Q: The target is 50S ribosomal protein L22 from the Patescibacteria group, with this sequence: MFKESVYNDKNIQISPRKLRLLVETSKKLTVLSALSKLKFTNTKSARVLVKAIETAIATAKNNYNLIPETLKFTSFIVNEGPKTKRTDKSHGSRFARGIIIRRHSRLNMTVKGQIK

The starting binder is a nanobody (VHH), with this sequence: QLQLVETGGGLVKPGGSLRLSCVVSGFTFSSYRSAWVRQAPGKELEWVSSIHPSDGKTYYEDSVKGRFTISTDNAKNTLYLQMSSLKPEDTAVYYCARLDEELGAYLYWGQGTQVTVSS

In silico complex, binder last:
């Protein structure tokens, strides 16, 4: 018997382009294989995905008694999230201010596995 | 879509040799560094060896120096790992991987090939 577990994060401070590239290759792997490879990669984007995947595994294991080794992705999707504007403080003058736009991502993930 | 396929694994006695191959297929515009990475049972992934595209220089984890040789045949899009003087500690699944230089991340991985060194 199998069950699904859902993970969502609506505000990740990494651009969708960078995050999506890692997701597209990782979603083809088993969940544990993806976790191992992302831990090895260890970039900022990879660490965000590691945290998300570890949370999903913990939920699957603890709440649904799923066998972590059987977990596979049924969805793993990155979409556009909110944008954050900031004043460029490097100028430091009341006469000139720049605007820095930080792109954010939404992450949706569903994993499926066998019950112990 | 870029695919990597490892072959050449198997069961071998201590002191034996194997040659792993990784054939890369598909389309890519990226320059990239190639590596062999292994995972022993119950352990985390461990970098084994790399070859850099710019100058062809090779690098090895200390425990495999003098025993393993990484090489490429760029005309065939193939990465090799020649392993000799194999030890039980070398037992692992061996992956080939490629670093996307633009992202600074290993995006492309093969399925792995099992190497078992046992009496």
């Amino acid at each position: 018997m199998f069950k699904e577990s859902v993970y969502n994060d609506k505000n990740i401070q990494i651009s969708p382009r960078k995050l999506r590239l890692l997701v597209e290759t990782s979603k083809k792997l088993t969940v544990l294989s993806a976790l191992s490879k992302l831990k090895f990669t260890n970039t900022k984007s990879a660490r965000v995905l590691v945290k998300a995947i570890e949370t999903a595994i913990a939920t699957a294991k603890n709440n649904y008694n799923l066998i972590p080794e059987t977990l596979k992705f049924t969805s793993f999707i990155v979409n556009e999230g909110p944008k954050t504007k900031r004043t460029d403080k490097s100028h430091g003058s009341r006469f000139a201010r720049g605007i820095i736009i930080r792109r954010h991502s939404r992450l949706n993930m569903t994993v499926k596995g066998q019950i112990k | 879509q870029l695919q990597l396929v490892e072959t050449g694994g198997g069961l071998v006695k201590p002191g034996g040799s194997l040659r792993l191959s990784c054939v890369v297929s598909g389309f890519t515009f990226s320059s990239y560094r190639s590596a062999w990475v292994r995972q022993a049972p119950g352990k985390e992934l461990e970098w084994v060896s790399s070859i850099h595209p710019s100058d062809g220089k090779t690098y090895y984890e200390d425990s495999v120096k003098g025993r393993f040789t990484i090489s490429t045949d760029n005309a065939k899009n193939t990465l090799y790992l020649q392993m000799s003087s194999l030890k039980p500690e070398d037992t692992a699944v061996y992956y080939c991987a490629r670093l996307d230089e633009e992202l600074g991340a290993y995006l492309y991985w093969g399925q792995g090939t099992q190497v078992t060194v046992s009496s």

A: Every structure and binding outcome discussed here comes from computational prediction rather than measurement.

Q: Numbering each chain sequentially, what does G104K in the binder's CDR3 loop do?

A: Predicted affinity is higher, so this variant becomes the parent sequence, on which the next swap is made. Glycine only grazes target T43, and lysine does the same. The contacts therefore don't explain the gain, and the new positive charge has no evident partner on the target.

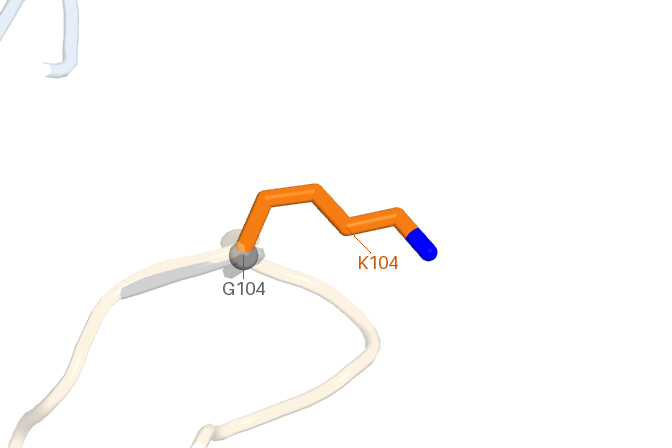
The G104K swap, with no target residue near enough to draw; close-ups show the old side chain in gray, the new one in orange and any target residues in blue. Here and below, any dashes link polar atoms that lie close in one sampled model; a bond that most other predictions lack is treated as absent in the text.

Q: What about A105I, at the neighboring position?

A: Predicted affinity is about the same, and the parent sequence keeps alanine. Alanine brushes target L22, T41 and T43, whereas the larger, branched isoleucine packs against T41. Elsewhere, binder Q39 gains a hydrogen bond to target S36, and binder L107 packs against target T25. However, binder L103 leaves target K18, and binder Y106 leaves target F40. These gains and losses may roughly cancel.

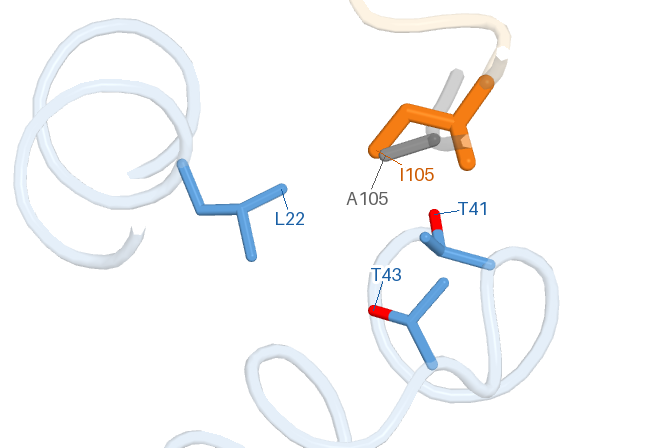
The A105I swap beside target L22, T41 and T43.

Q: How does L107M, also in CDR3, fare?

A: It is computed to be unfavorable. Leucine rests against both L21 and L22, a hydrophobic patch on a target helix, while methionine holds only L21. Binder L103 also loses target K18, although binder Q39 gains the hydrogen bond to target S36. A branched side chain probably fits this patch better than a slender, flexible one.

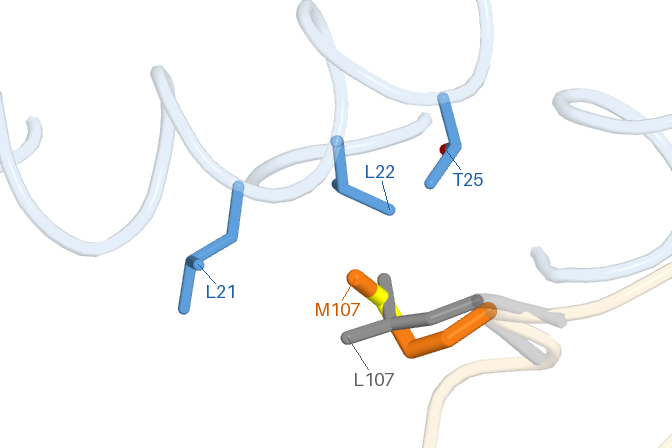
The L107M swap with target L21, L22 and T25.

Q: What happens with an aromatic residue at 105, in A105Y?

A: Predicted affinity is lower. Tyrosine turns alanine's faint contacts with target L22, T41 and T43 into full packing and adds a hydrogen bond to target S45, while binder L103 loses target K18. The added contacts would suggest a gain, so they don't account for the result. Making room for the ring may carry a cost for the loop.

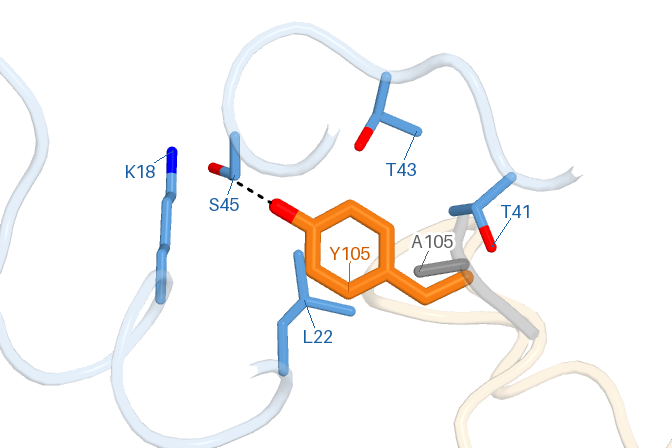
The A105Y swap among target K18, L22, T41, T43 and S45.

Q: And exchanging one ring for another in CDR3, with Y106H?

A: That variant has much lower predicted affinity. Tyrosine lies against target F40, but the smaller, more polar histidine sits on target L21 and L22. Binder L107 moves the opposite way, from those leucines to target F40 and T41, and binder L103 loses target K18. Positions 106 and 107 in effect trade partners, which likely leaves the leucine patch with a poorer hydrophobic match.

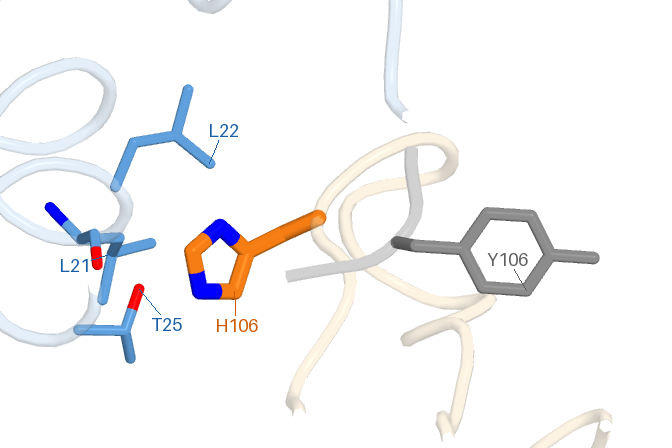
The Y106H swap, with the old binder overlaid on the new pose, near target L21, L22 and T25.

Q: What does a positive charge at 105 do, in A105R?

A: The swap is computed to be unfavorable. Where alanine makes only glancing contact, arginine packs against target T41 and T43 and hydrogen-bonds to the T41 backbone. Binder E102 also picks up target L21, and binder L103 picks up target L22 while losing K18. But binder Y106 comes off target F40, and binder L107 comes off target L21. Those hydrophobic losses may outweigh what is added.

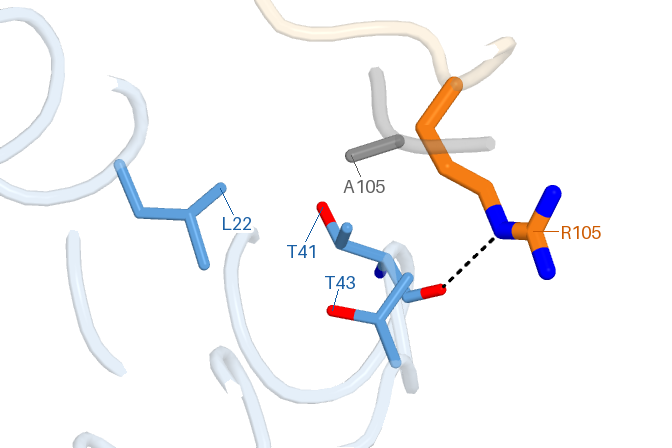
The A105R swap next to target L22, T41 and T43.

Q: How does Y106I compare with the parent sequence?

A: Its predicted affinity is lower. Isoleucine packs against target F40 as tyrosine does, and nothing changes elsewhere, so the pattern of contacts offers no explanation. One reasonable inference is that tyrosine's broad, flat ring matches a phenylalanine better than an aliphatic side chain does.

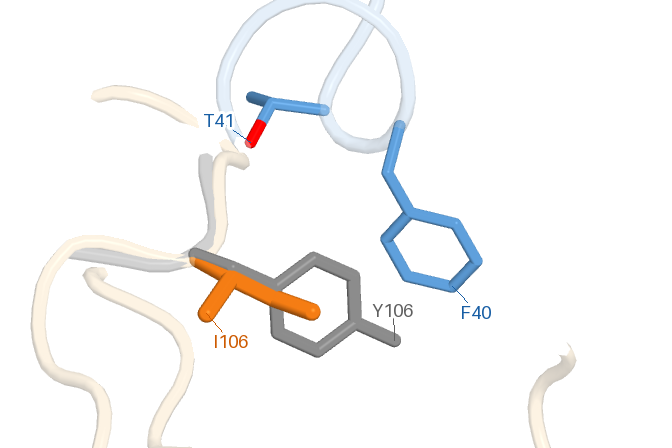
The Y106I swap with target F40 and T41.

Q: What comes of L103I, which trades a CDR3 leucine for its isomer?

A: It is computed to be favorable, and it joins G104K in the parent sequence. Leucine contacts target K18 and L21, whereas isoleucine contacts only L21, so the gain doesn't come from a new partner. Isoleucine branches closer to the backbone, which might suit the shape of the loop here.

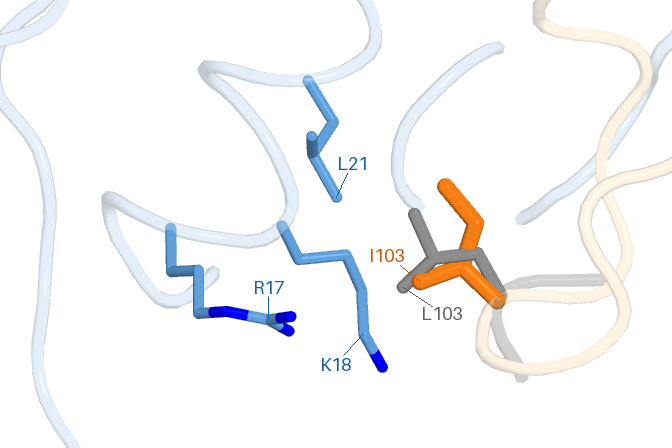
The L103I swap near target R17, K18 and L21.

Q: And shortening that side chain with I103V?

A: Predicted affinity is lower, so isoleucine stays. Both residues sit against target L21. Valine branches in the same place but is one carbon smaller, which suggests that size matters along with branching, perhaps because valine buries less hydrophobic surface.

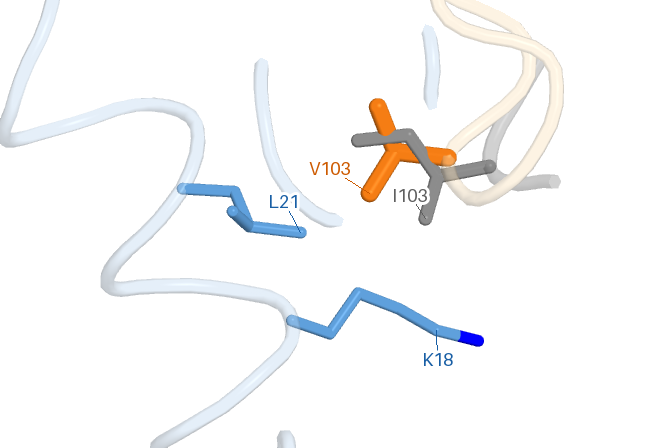
The I103V swap beside target K18 and L21.

Q: What about I103R?

A: This one is computed to be strongly unfavorable. Arginine keeps isoleucine's contact with target L21, and binder E44 gains a salt bridge to target K39. However, a hydrogen bond that the parent sequence makes from the backbone of binder L107 to target T25 disappears. A long, charged side chain is probably a poor neighbor for the target leucine and may unsettle the loop.

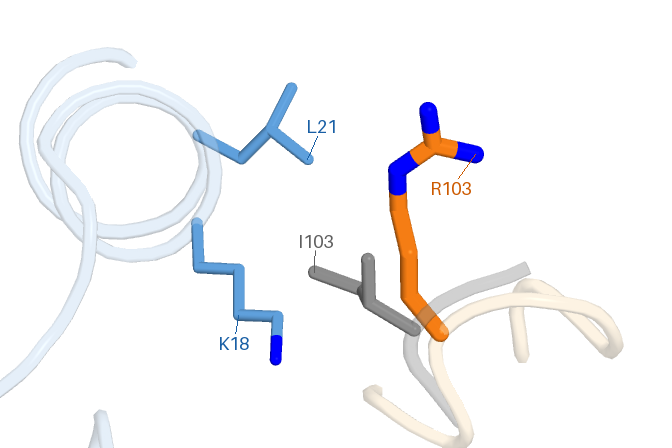
The I103R swap with target K18 and L21.

Q: What happens when Y106G removes the side chain at 106?

A: Predicted affinity is much lower. Tyrosine's packing against target F40 is gone, and glycine merely skims target L22, T41 and T43. Binder L107 shifts from target L21 and L22 to F40, and binder E102 loses its salt bridge to target R17. Binder A105 gains packing against target K18 and a backbone hydrogen bond to target T43, but these don't compensate. Together with the histidine variant, this suggests that tyrosine helps keep the loop aligned on the target.

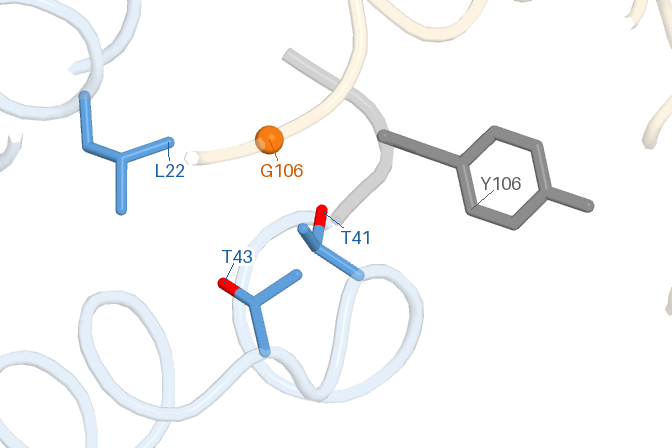
The Y106G swap, with the old binder superimposed on the new pose, near target L22, T41 and T43.

Q: How does A105L turn out?

A: It is computed to be highly unfavorable. Leucine presses against target L22 and T43, which alanine hardly reaches. Meanwhile, binder L107 loses both target L22 and its backbone hydrogen bond to target T25, and the salt bridge between binder E102 and target R17 breaks. The new leucine seems to compete with binder L107 for the same surface, displacing the loop.

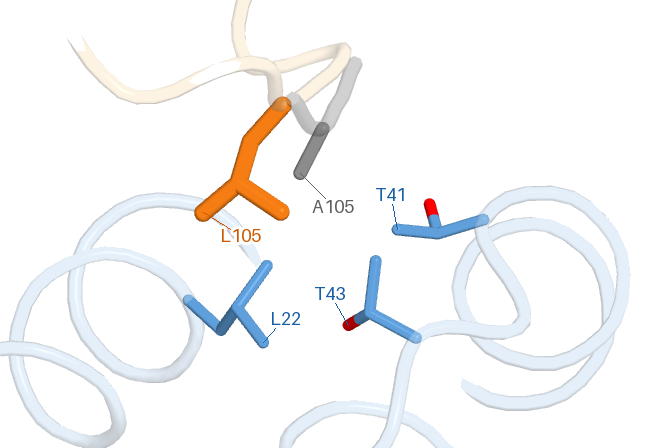
The A105L swap alongside target L22, T41 and T43.

Q: What is the effect of L99E, near the start of CDR3?

A: Predicted affinity is higher, and the parent sequence now carries L99E, L103I and G104K. Neither leucine nor glutamate makes a lasting contact with the target, so the effect is presumably indirect, through the loop's conformation. Binder Y106 gains a backbone hydrogen bond to target T41, and binder L107 and Y108 both pack against target T25. In exchange, binder I103 leaves target L21, and binder L107 gives up its backbone hydrogen bond to T25.

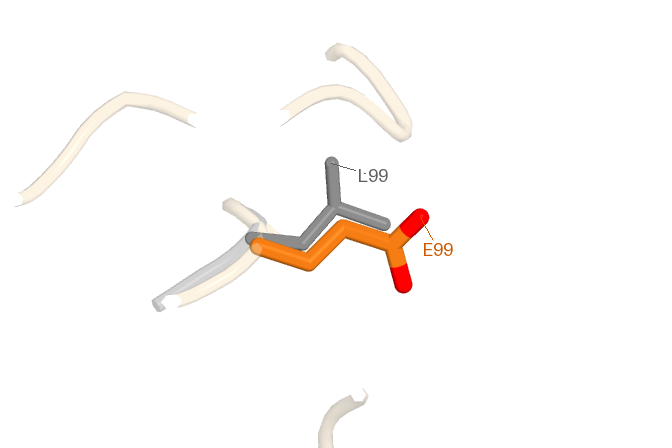
The L99E swap, with no target residue close enough to be shown.

Q: And F29S, over in CDR1?

A: The swap is computed to be roughly neutral and isn't carried forward. Neither phenylalanine nor serine engages the target consistently, and the other contacts stay as they are. That fits a position lying outside the interface.

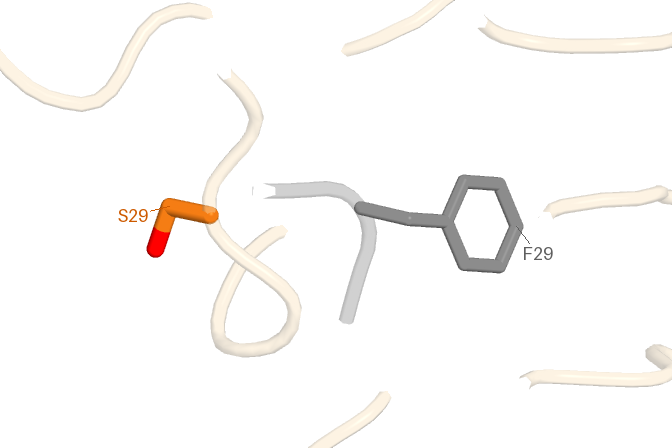
The F29S swap, with the old binder overlaid on the new pose and no target residue near enough to draw.

Q: Back in CDR3, what does E102P do?

A: Predicted affinity is far lower. Glutamate forms a salt bridge with target R17, while proline has no stable contact with the target. No other contact changes, which points to the lost charge pair as the likely cause. Proline also restricts the backbone, though, and this variant can't separate the two effects.

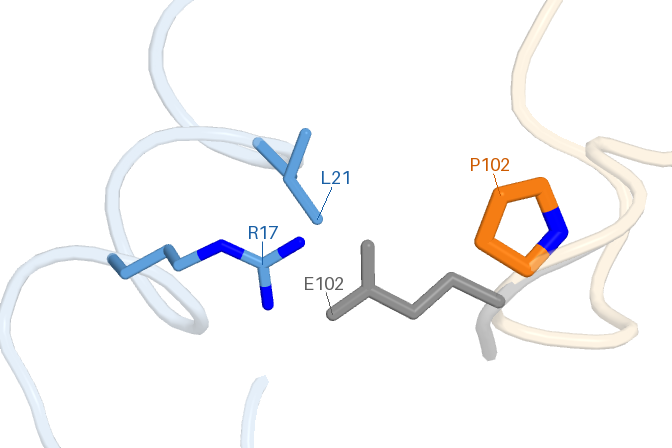
The E102P swap near target R17 and L21.

Q: How does A105Y behave in the current parent sequence?

A: Here it is computed to be strongly unfavorable. Alanine lightly touches target T41 and T43, and tyrosine only grazes T41, without the packing or hydrogen bond it makes in the earlier variant. Binder Y106 also loses target F40. The ring apparently disturbs its neighbor while adding little of its own.

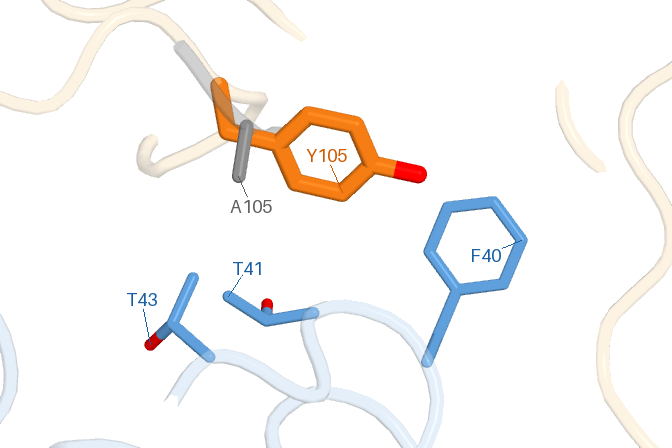
The A105Y swap with target F40, T41 and T43.

Q: What about Y108R, at the end of CDR3?

A: The variant's predicted affinity is lower. Tyrosine lies against target T25, and arginine scarcely reaches it. A flat ring probably covers the threonine's small, partly nonpolar side chain better than a flexible, charged chain can.

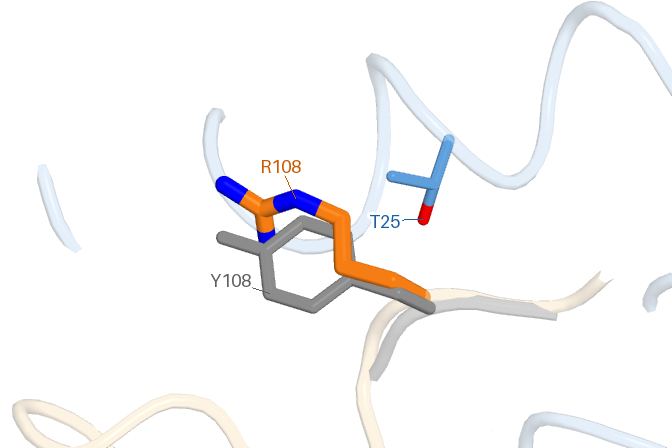
The Y108R swap beside target T25.

Q: How does the smaller side chain in L107V fare?

A: Predicted affinity is essentially unchanged, so leucine stays. Leucine spans target L21, L22 and T25, while valine packs against L22 and makes a backbone hydrogen bond to T25. Binder D100 and Y108 take up contact with target L21, which may make up the difference. Unlike methionine in the earlier variant, valine keeps hold of target L22.

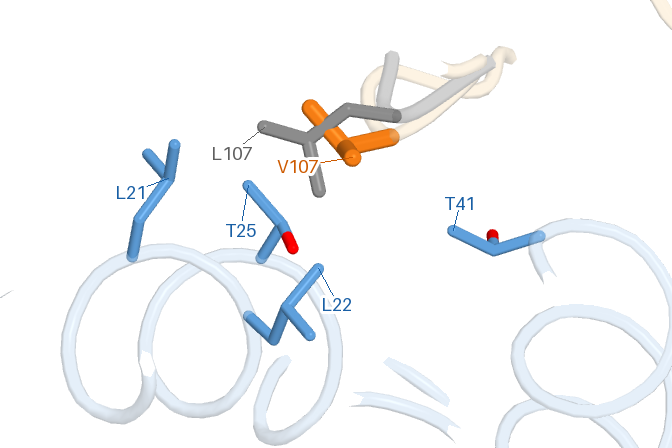
The L107V swap among target L21, L22, T25 and T41.

Q: Which design comes out best overall?

A: The variant with L99E, L103I and G104K does. Its predicted affinity is much higher than that of the starting binder, and its interface is modelled with moderate confidence. Its sequence is: QLQLVETGGGLVKPGGSLRLSCVVSGFTFSSYRSAWVRQAPGKELEWVSSIHPSDGKTYYEDSVKGRFTISTDNAKNTLYLQMSSLKPEDTAVYYCAREDEEIKAYLYWGQGTQVTVSS

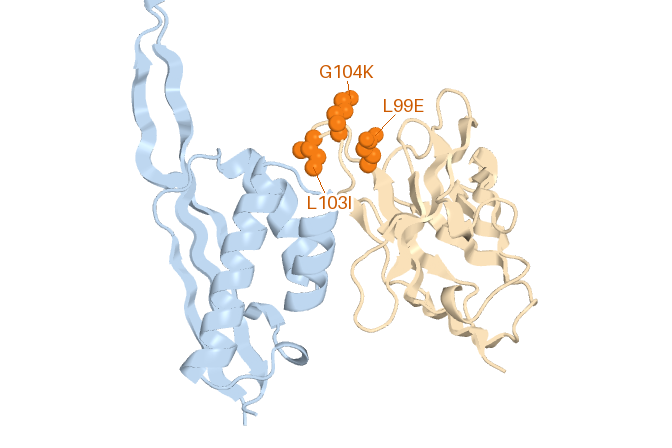
The whole final complex, with the target in pale blue, the binder in pale orange and the side chains changed by L99E, L103I and G104K as orange spheres.

Q: What does this target want from a binder?

A: The predictions favor a hydrophobic and aromatic surround for target F40, supplied by binder framework residues V37, L45, W47 and W109 together with Y106 in CDR3. Next to it, binder L45, Y95 and W109 pack against target K37, and binder Q39 hydrogen-bonds to target S36. No swap tests these framework positions, so their role rests on the modelled contacts alone.

In the binder's CDR3, the predictions favor glutamate at 102 to pair with target R17 and tyrosine at 106 against target F40. They also favor a branched hydrophobic residue at 107, leucine or valine, on the patch around target L22, and tyrosine at 108 over target T25. Glutamate at 99, isoleucine at 103 and lysine at 104 each raise predicted affinity, yet none has a firm target contact in the final model, so they may work by shaping the loop.

The predictions argue against proline at binder position 102, valine or arginine at 103, histidine, isoleucine or glycine at 106, methionine at 107 and arginine at 108. Position 105 is best left as alanine: isoleucine is tolerated, but leucine, tyrosine and arginine all lower predicted affinity. Even when a larger residue there adds contacts of its own, its neighbors lose some of theirs, so a swap is best judged by what happens to the whole loop.